# Substitutions in a nanobody against 4a-hydroxytetrahydrobiopterin dehydratase

The target is 4a-hydroxytetrahydrobiopterin dehydratase from Stramenopiles.

Target sequence: MLSLRKLSASPLVLVARGLSTRVTPTLLTETERAVAFQQITGAWQRVPERDAIRRSFEFRDFNEAWGFMGRSALLAEQMGHHPEWFNVYNRVDVTLSTHDCGGLSKNDIDMAIAMNSYAQAV

Starting nanobody (VHH), numbered sequentially along the chain: EVQLVESGGGLVQAGGSLRLSCAASGFTVSDSVSGWYRQAPGKQRVVVASILEDGKTYYPDSVKGRFTISRDNAKNTVYLQMNSLKPEDTAVYYCAKFDLENIDNGHWGQGTQVTVSS

Predicted complex (target, then binder):
Amino acid sequence: MLSLRKLSASPLVLVARGLSTRVTPTLLTETERAVAFQQITGAWQRVPERDAIRRSFEFRDFNEAWGFMGRSALLAEQMGHHPEWFNVYNRVDVTLSTHDCGGLSKNDIDMAIAMNSYAQAV
Amino acid sequence: EVQLVESGGGLVQAGGSLRLSCAASGFTVSDSVSGWYRQAPGKQRVVVASILEDGKTYYPDSVKGRFTISRDNAKNTVYLQMNSLKPEDTAVYYCAKFDLENIDNGHWGQGTQVTVSS
Repeated sequence: MLSLRKLSASPLVLVARGLSTRVTPTLLTETERAVAFQQITGAWQRVPERDAIRRSFEFRDFNEAWGFMGRSALLAEQMGHHPEWFNVYNRVDVTLSTHDCGGLSKNDIDMAIAMNSYAQAV
Repeated sequence: EVQLVESGGGLVQAGGSLRLSCAASGFTVSDSVSGWYRQAPGKQRVVVASILEDGKTYYPDSVKGRFTISRDNAKNTVYLQMNSLKPEDTAVYYCAKFDLENIDNGHWGQGTQVTVSS
């Protein structure tokens, strides 16, 4: 009588591993952080006790804040990577981190750079 | 205590070259991430070159192949060699130490003006 452990471990695991082409976001290494963080210096800050970055954006009015959020939301959906954010009138507080790798990935940096650009374009 | 003094800016024709120098004191350039940043009128300050503690370098696509960062550890000095200059390179250039832990430069030089005429 075969154990359930044999059935769960054999051909499904080999097939899943051999056919998996999904790219999982990877945690930024120290060297990668040195390069990436210089692109967002003066704007984004680290979050205490969490591997995340945060920035508060302040706009002239709600129309500008909403335009910024709308453009950012479209990019977030295209990337499959969404910010943690909060809006009150002309202020948008944004926190970026990647749950799938438990911290900061390239996706967070790419989103931060794009958001900086969108904020300037309002 | 920490000081960075840029020099070497000036007026140059498009296609020309300039070499900027950043004399550092109060810290050792080989023990830090250092960089060159530029700010055009009405724009945010952006990185154009960086050099890591291990000597690896980074350049954004806009200057890659034209700009080269280097350092002389004996003189505690960081350099920026700028070749094939374009009018779009016109800006005030700053040297700065970078603090990875706080995502902050903390200490800036006074800047040196580079003007590229067409």

All structures and binding outcomes here are computed predictions, with no experimental measurements behind them.

## F98W

The first candidate carries F98W in CDR3 and is predicted to bind far more weakly than its parent, the starting design. Binder F98 lies against target F37, Q38 and T41, whereas the tryptophan variant cannot be placed on the target with confidence. Tryptophan is also aromatic, so the likely difficulty is the fit of its larger ring system. F98 is retained.

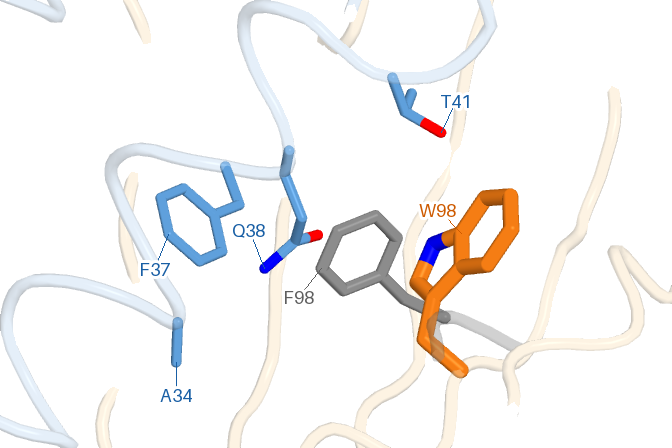
F98W laid onto the parent's pose, with the old side chain in gray, the new one in orange and target A34, F37, Q38 and T41 in blue. Throughout, dashed lines are the polar contacts of just the one model drawn; only those that persist from model to model count as bonds in the text.

## G35Y

G35Y, in CDR1, is computed to be strongly unfavorable. The parent's glycine only grazes target Q38, and with tyrosine no reliable complex emerges. Since glycine has no side chain, its slight contact need not mean there is room to spare, and a phenol ring may crowd either Q38 or neighboring binder residues.

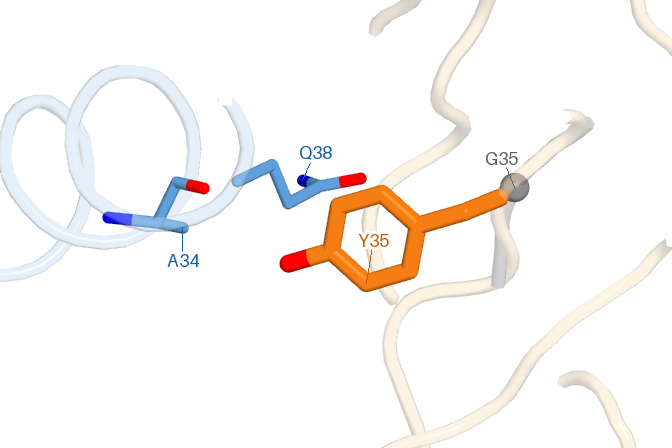
G35Y laid onto the parent's pose, beside target A34 and Q38.

## G35L

With G35L, the nanobody is predicted to bind much more weakly. The marginal contact between glycine and target Q38 gives way to an uncertain binding arrangement. Leucine has neither a ring nor a hydroxyl, which points to added volume as the problem it shares with tyrosine. The starting design remains the parent.

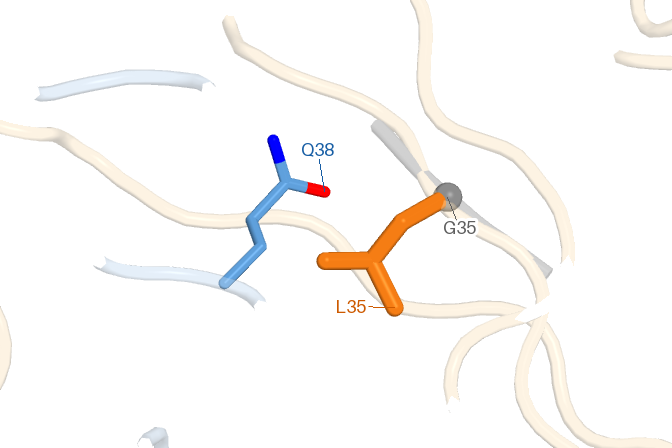
G35L superimposed on the parent's pose, with target Q38.

## F98S

The CDR3 substitution F98S is computed to be unfavorable. It removes the ring that meets target F37, Q38 and T41, and leaves the complex too uncertain for new contacts to be assigned. A small polar side chain probably cannot cover the surface that phenylalanine buries. Taken with F98W, this suggests that the site needs a nonpolar group of a particular size and shape.

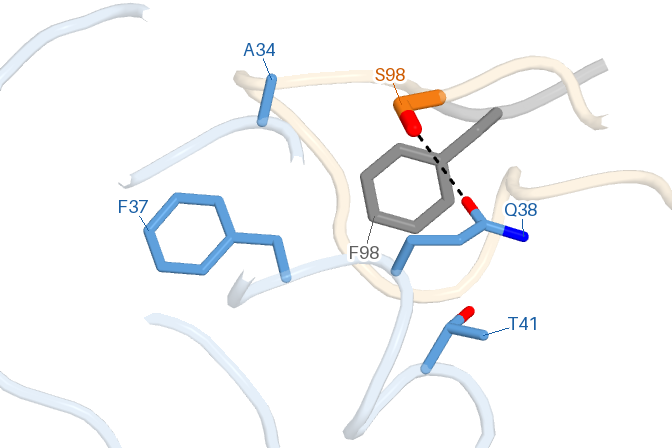
F98S with target A34, F37, Q38 and T41.

## S34M

The candidate bearing S34M in CDR1 is predicted to bind more tightly. Both serine and methionine make only glancing contact with target Q38, and elsewhere binder L100 loses its contact with target A34, so the contacts do not explain the gain. This position commonly faces the core of a VHH domain, where methionine might support CDR1 better than serine does, but that is conjecture. S34M is carried forward in the new parent.

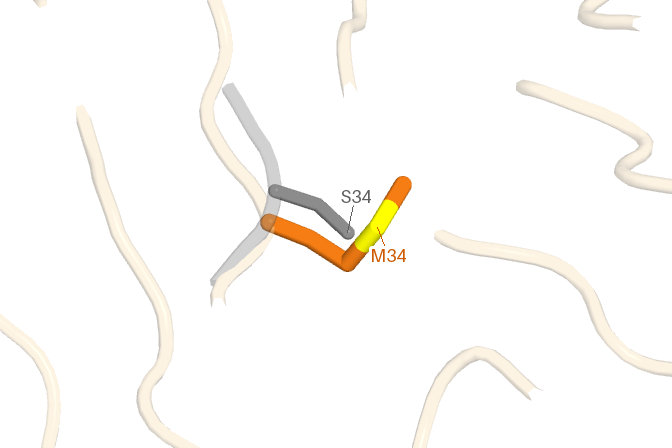
S34M, with no target residue near enough to be drawn.

## L100V

Added to the S34M parent, the CDR3 substitution L100V is computed to be favorable. Leucine in that parent rests against target R33 and F37. Valine keeps both contacts and also meets target A34, while the neighboring binder residue E101 gains a backbone hydrogen bond to target R46.

Valine is still hydrophobic, but it is shorter and branches closer to the backbone. It may therefore let the loop settle against the target helix in a way that also brings E101 within reach of R46. The S34M/L100V design becomes the parent.

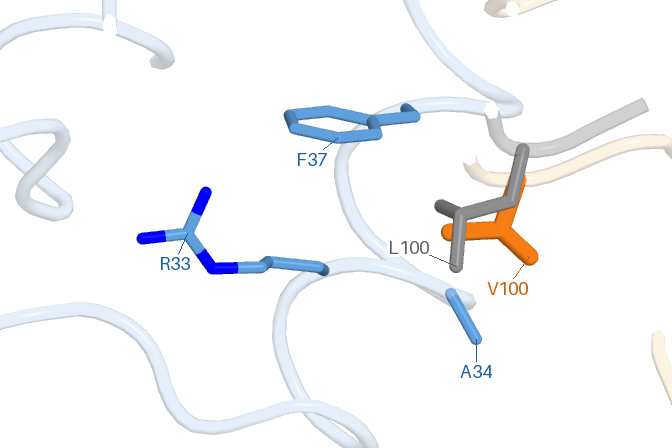
L100V with target R33, A34 and F37.

## G35A

G35A in CDR1 yields a candidate predicted to bind far more weakly than the new parent. Alanine, like glycine, only brushes target Q38, but contacts in the binder's framework suffer: Y37 loses its hydrogen bond to target Q38, and V47 no longer lies against target Q39. Even a methyl group seems enough to disturb how this face of the nanobody meets the helix, consistent with the tyrosine and leucine results. Glycine stays.

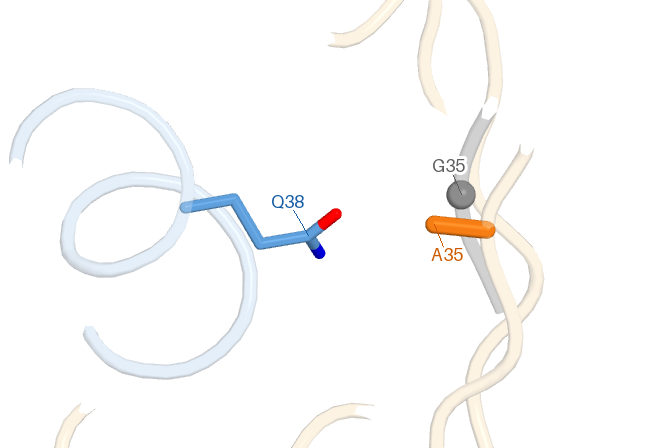
G35A beside target Q38.

## N105K

The CDR3 substitution N105K is computed to be unfavorable. The parent's asparagine forms a hydrogen bond with target T41, whereas lysine finds no lasting partner on the target. Binder I103 also loses its packing against T41, binder L52 loses target T31, and the backbone hydrogen bond from binder E101 to target R46 disappears.

Other interactions appear in their place. Target R46 forms a salt bridge with E101 and a backbone hydrogen bond with binder V100, and the backbones of I103 and target G42 become hydrogen bonded. These gains apparently fail to compensate, perhaps because the short amide of asparagine helps seat the loop around T41. The parent keeps N105.

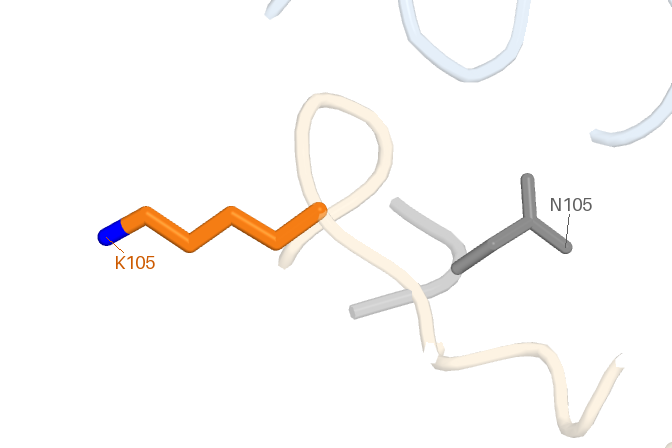
N105K with the parent laid onto the new pose and no target residue close enough to be drawn.

## V100Y

With V100Y in CDR3, the candidate is predicted to bind much more weakly. Valine touches target R33, A34 and F37, but tyrosine retains only F37, and the backbone hydrogen bond between binder E101 and target R46 is lost. The contacts gained with L100V are thus undone. A plausible reading is that the long, rigid ring keeps the loop from lying close to the helix.

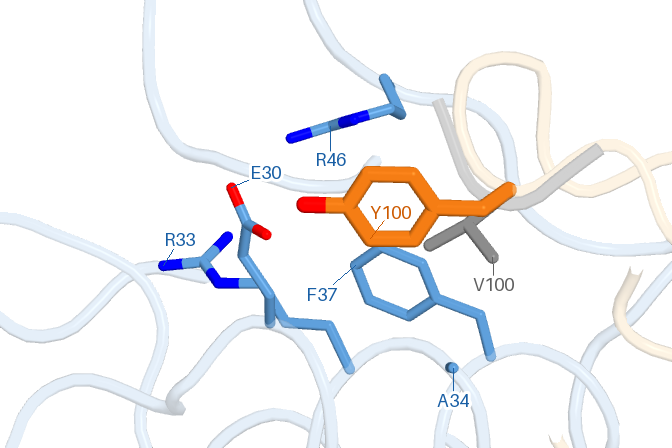
V100Y among target E30, R33, A34, F37 and R46.

## S50G

In CDR2, S50G is computed to be highly unfavorable. Binder S50 forms a hydrogen bond with target Q38 in the starting design but only skims it in the parent, and the glycine variant has no well-defined placement. So slight a contact does not account for so large a loss. Serine may help organize the surroundings of Q38, or glycine may loosen the strand leading into CDR2.

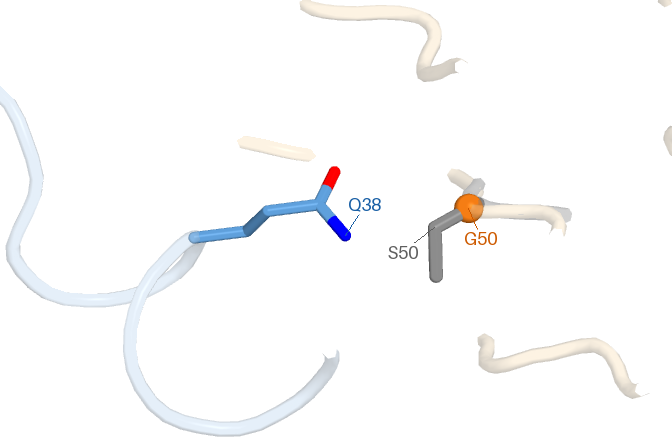
S50G laid onto the parent's pose, next to target Q38.

## V33N

The V33N candidate, altered in CDR1, is predicted to bind far more weakly. Valine makes only faint contact with target A34 and Q38, and asparagine yields no dependable model of the complex. Direct contacts again explain little. A polar amide in place of a branched hydrocarbon could disturb the binder's own packing, or be costly to shield from water beside the helix.

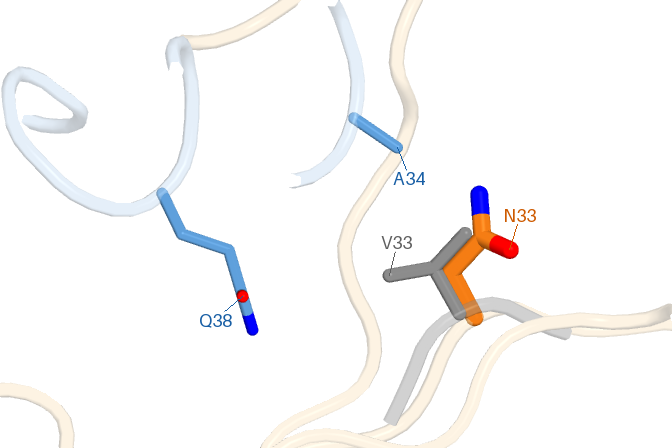
V33N with target A34 and Q38.

## S30D

S30D, also in CDR1, is computed to be essentially neutral. Neither serine nor aspartate makes persistent contact with the target, so the added negative charge probably remains in solvent. With no predicted advantage, the substitution is not carried forward, and S34M/L100V remains the parent.

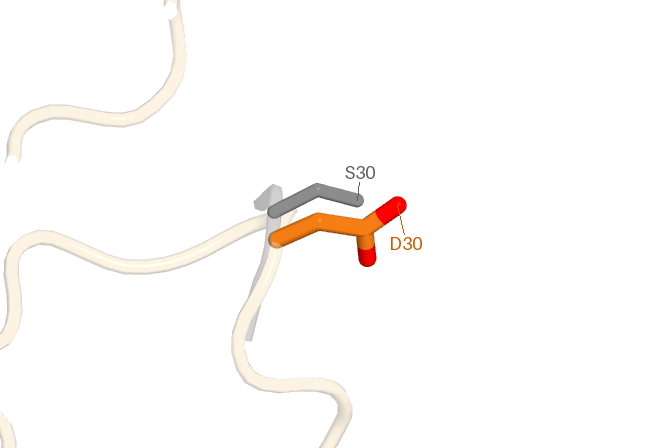
S30D, with no target residue within drawing distance.

## Y58K

Introducing Y58K into CDR2 gives a nanobody predicted to bind much more weakly. The parent's tyrosine lies against target V35, while the lysine variant cannot be positioned reliably. An aromatic ring offers a broad surface to valine's methyl groups, which a flexible, charged side chain probably cannot reproduce.

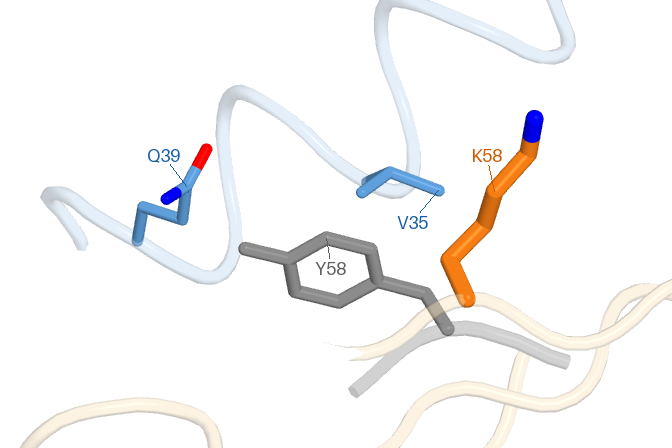
Y58K with target V35 and Q39.

## G35Y in the S34M/L100V background

On the present parent, G35Y is computed to be strongly unfavorable, as it is on the starting design. Glycine's light contact with target Q38 is again replaced by an unresolved binding arrangement. The substitutions at binder positions 34 and 100 do not appear to create room for a ring here.

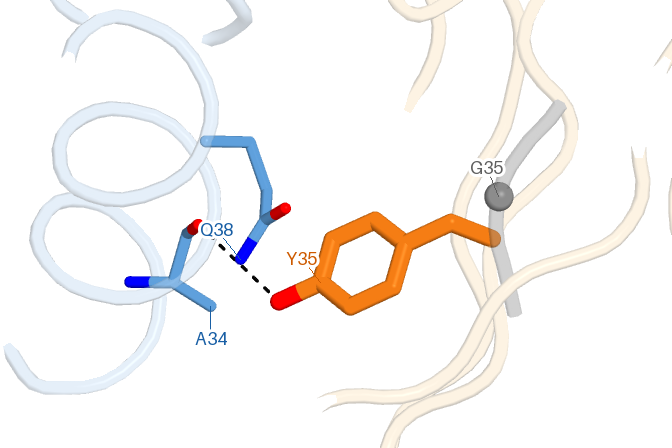
G35Y with target A34 and Q38.

## F98S in the S34M/L100V background

When F98S is made on this parent, the candidate is predicted to bind far more weakly. This time the new contacts can be described. Serine still touches target Q38 and forms a hydrogen bond to the backbone of target A34, but the ring's contacts with target F37 and T41 are gone. Binder V100 also loses target R33 and F37, and binder L52 loses target A34.

In exchange, binder V33 meets target A34, and target Q38 gains a backbone hydrogen bond with binder M34 and a hydrogen bond with binder S50. The trade is largely one of nonpolar packing for polar contacts. Such hydrogen bonds probably repay little, because the same groups can already bond to water in the unbound proteins.

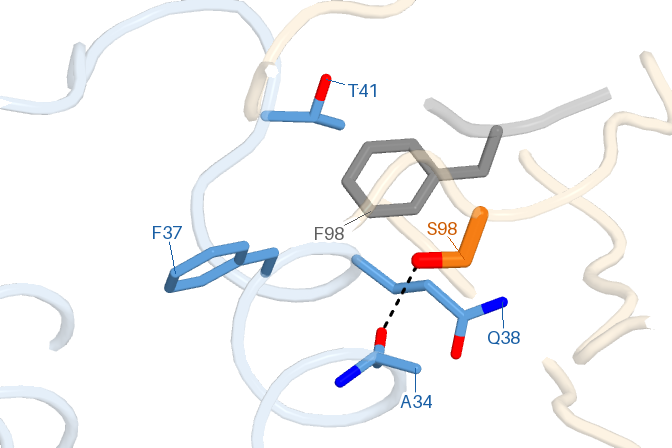
F98S shown against target A34, F37, Q38 and T41.

## Y58D

The CDR2 substitution Y58D is computed to be very unfavorable. The ring that covers target V35 is removed, and no trustworthy arrangement is found for the aspartate variant. Since both a positive and a negative replacement fare poorly, loss of the tyrosine's packing surface is a more likely cause than the sign of the charge.

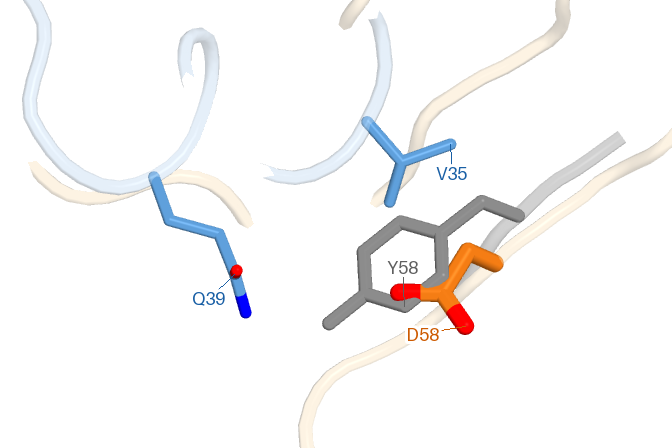
Y58D near target V35 and Q39.

## V100S

The candidate with V100S in CDR3 is predicted to bind much more weakly. Valine sits against target R33, A34 and F37, whereas serine leaves the complex poorly determined. The benefit of shortening leucine to valine therefore does not extend to a still smaller, polar residue. The position appears to need hydrophobic surface as well as compactness, and valine is kept.

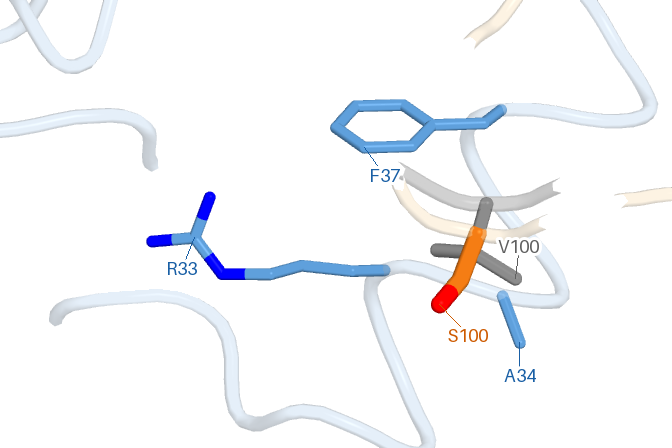
V100S with target R33, A34 and F37.

## S34M/L100V and what the target wants from a binder

The best design overall is S34M/L100V. It is predicted to bind far more tightly than the starting nanobody, although its interface is modelled with only moderate confidence.

Final sequence: EVQLVESGGGLVQAGGSLRLSCAASGFTVSDSVMGWYRQAPGKQRVVVASILEDGKTYYPDSVKGRFTISRDNAKNTVYLQMNSLKPEDTAVYYCAKFDVENIDNGHWGQGTQVTVSS

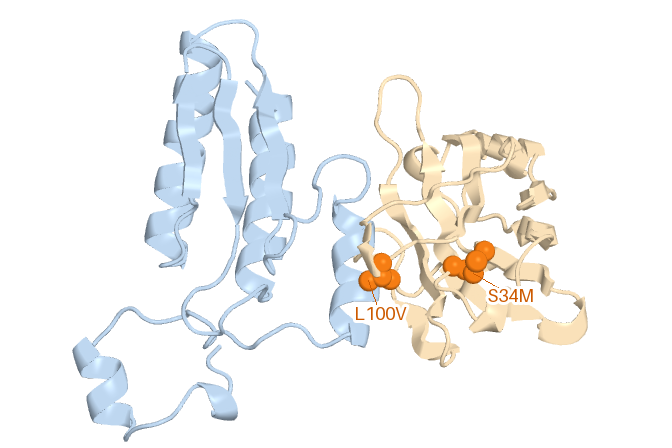
The whole final complex, with the target in pale blue, the binder in pale orange and the side chains changed by S34M/L100V as orange spheres.

The predictions favor a binder that covers the target's helical surface from T31 to I40 with closely fitted nonpolar side chains, and adds hydrogen bonds at Q38 and the loop residues T41 and R46. CDR3 carries much of this interface. Phenylalanine is preferred at binder position 98, against target F37, Q38 and T41, and compact, hydrophobic valine at 100, against target R33, A34 and F37. At 105, asparagine's hydrogen bond to target T41 is favored over the rearrangement that comes with lysine. Binder I103 contacts target F37, I40, T41 and R46 and makes a backbone hydrogen bond to T41, while binder E101 makes one to R46, although neither position is tested by substitution.

Outside CDR3, the predictions favor tyrosine at binder position 58, over target V35. The model also includes untested contacts from binder L52 to target T31, A34 and V35, from binder V47 to target Q38 and Q39, and a hydrogen bond from binder Y37 to target Q38. Binder V33, M34, G35 and S50 are each preferred to the alternatives tried despite making little direct contact, so a residue that hardly meets the target is not necessarily free to change.

The predictions argue against adding a side chain at binder position 35, placing larger rings or serine at 98 or 100, and introducing charge at 58. They also disfavor giving up packing around target F37 and T41, even when new hydrogen bonds or a salt bridge come in return.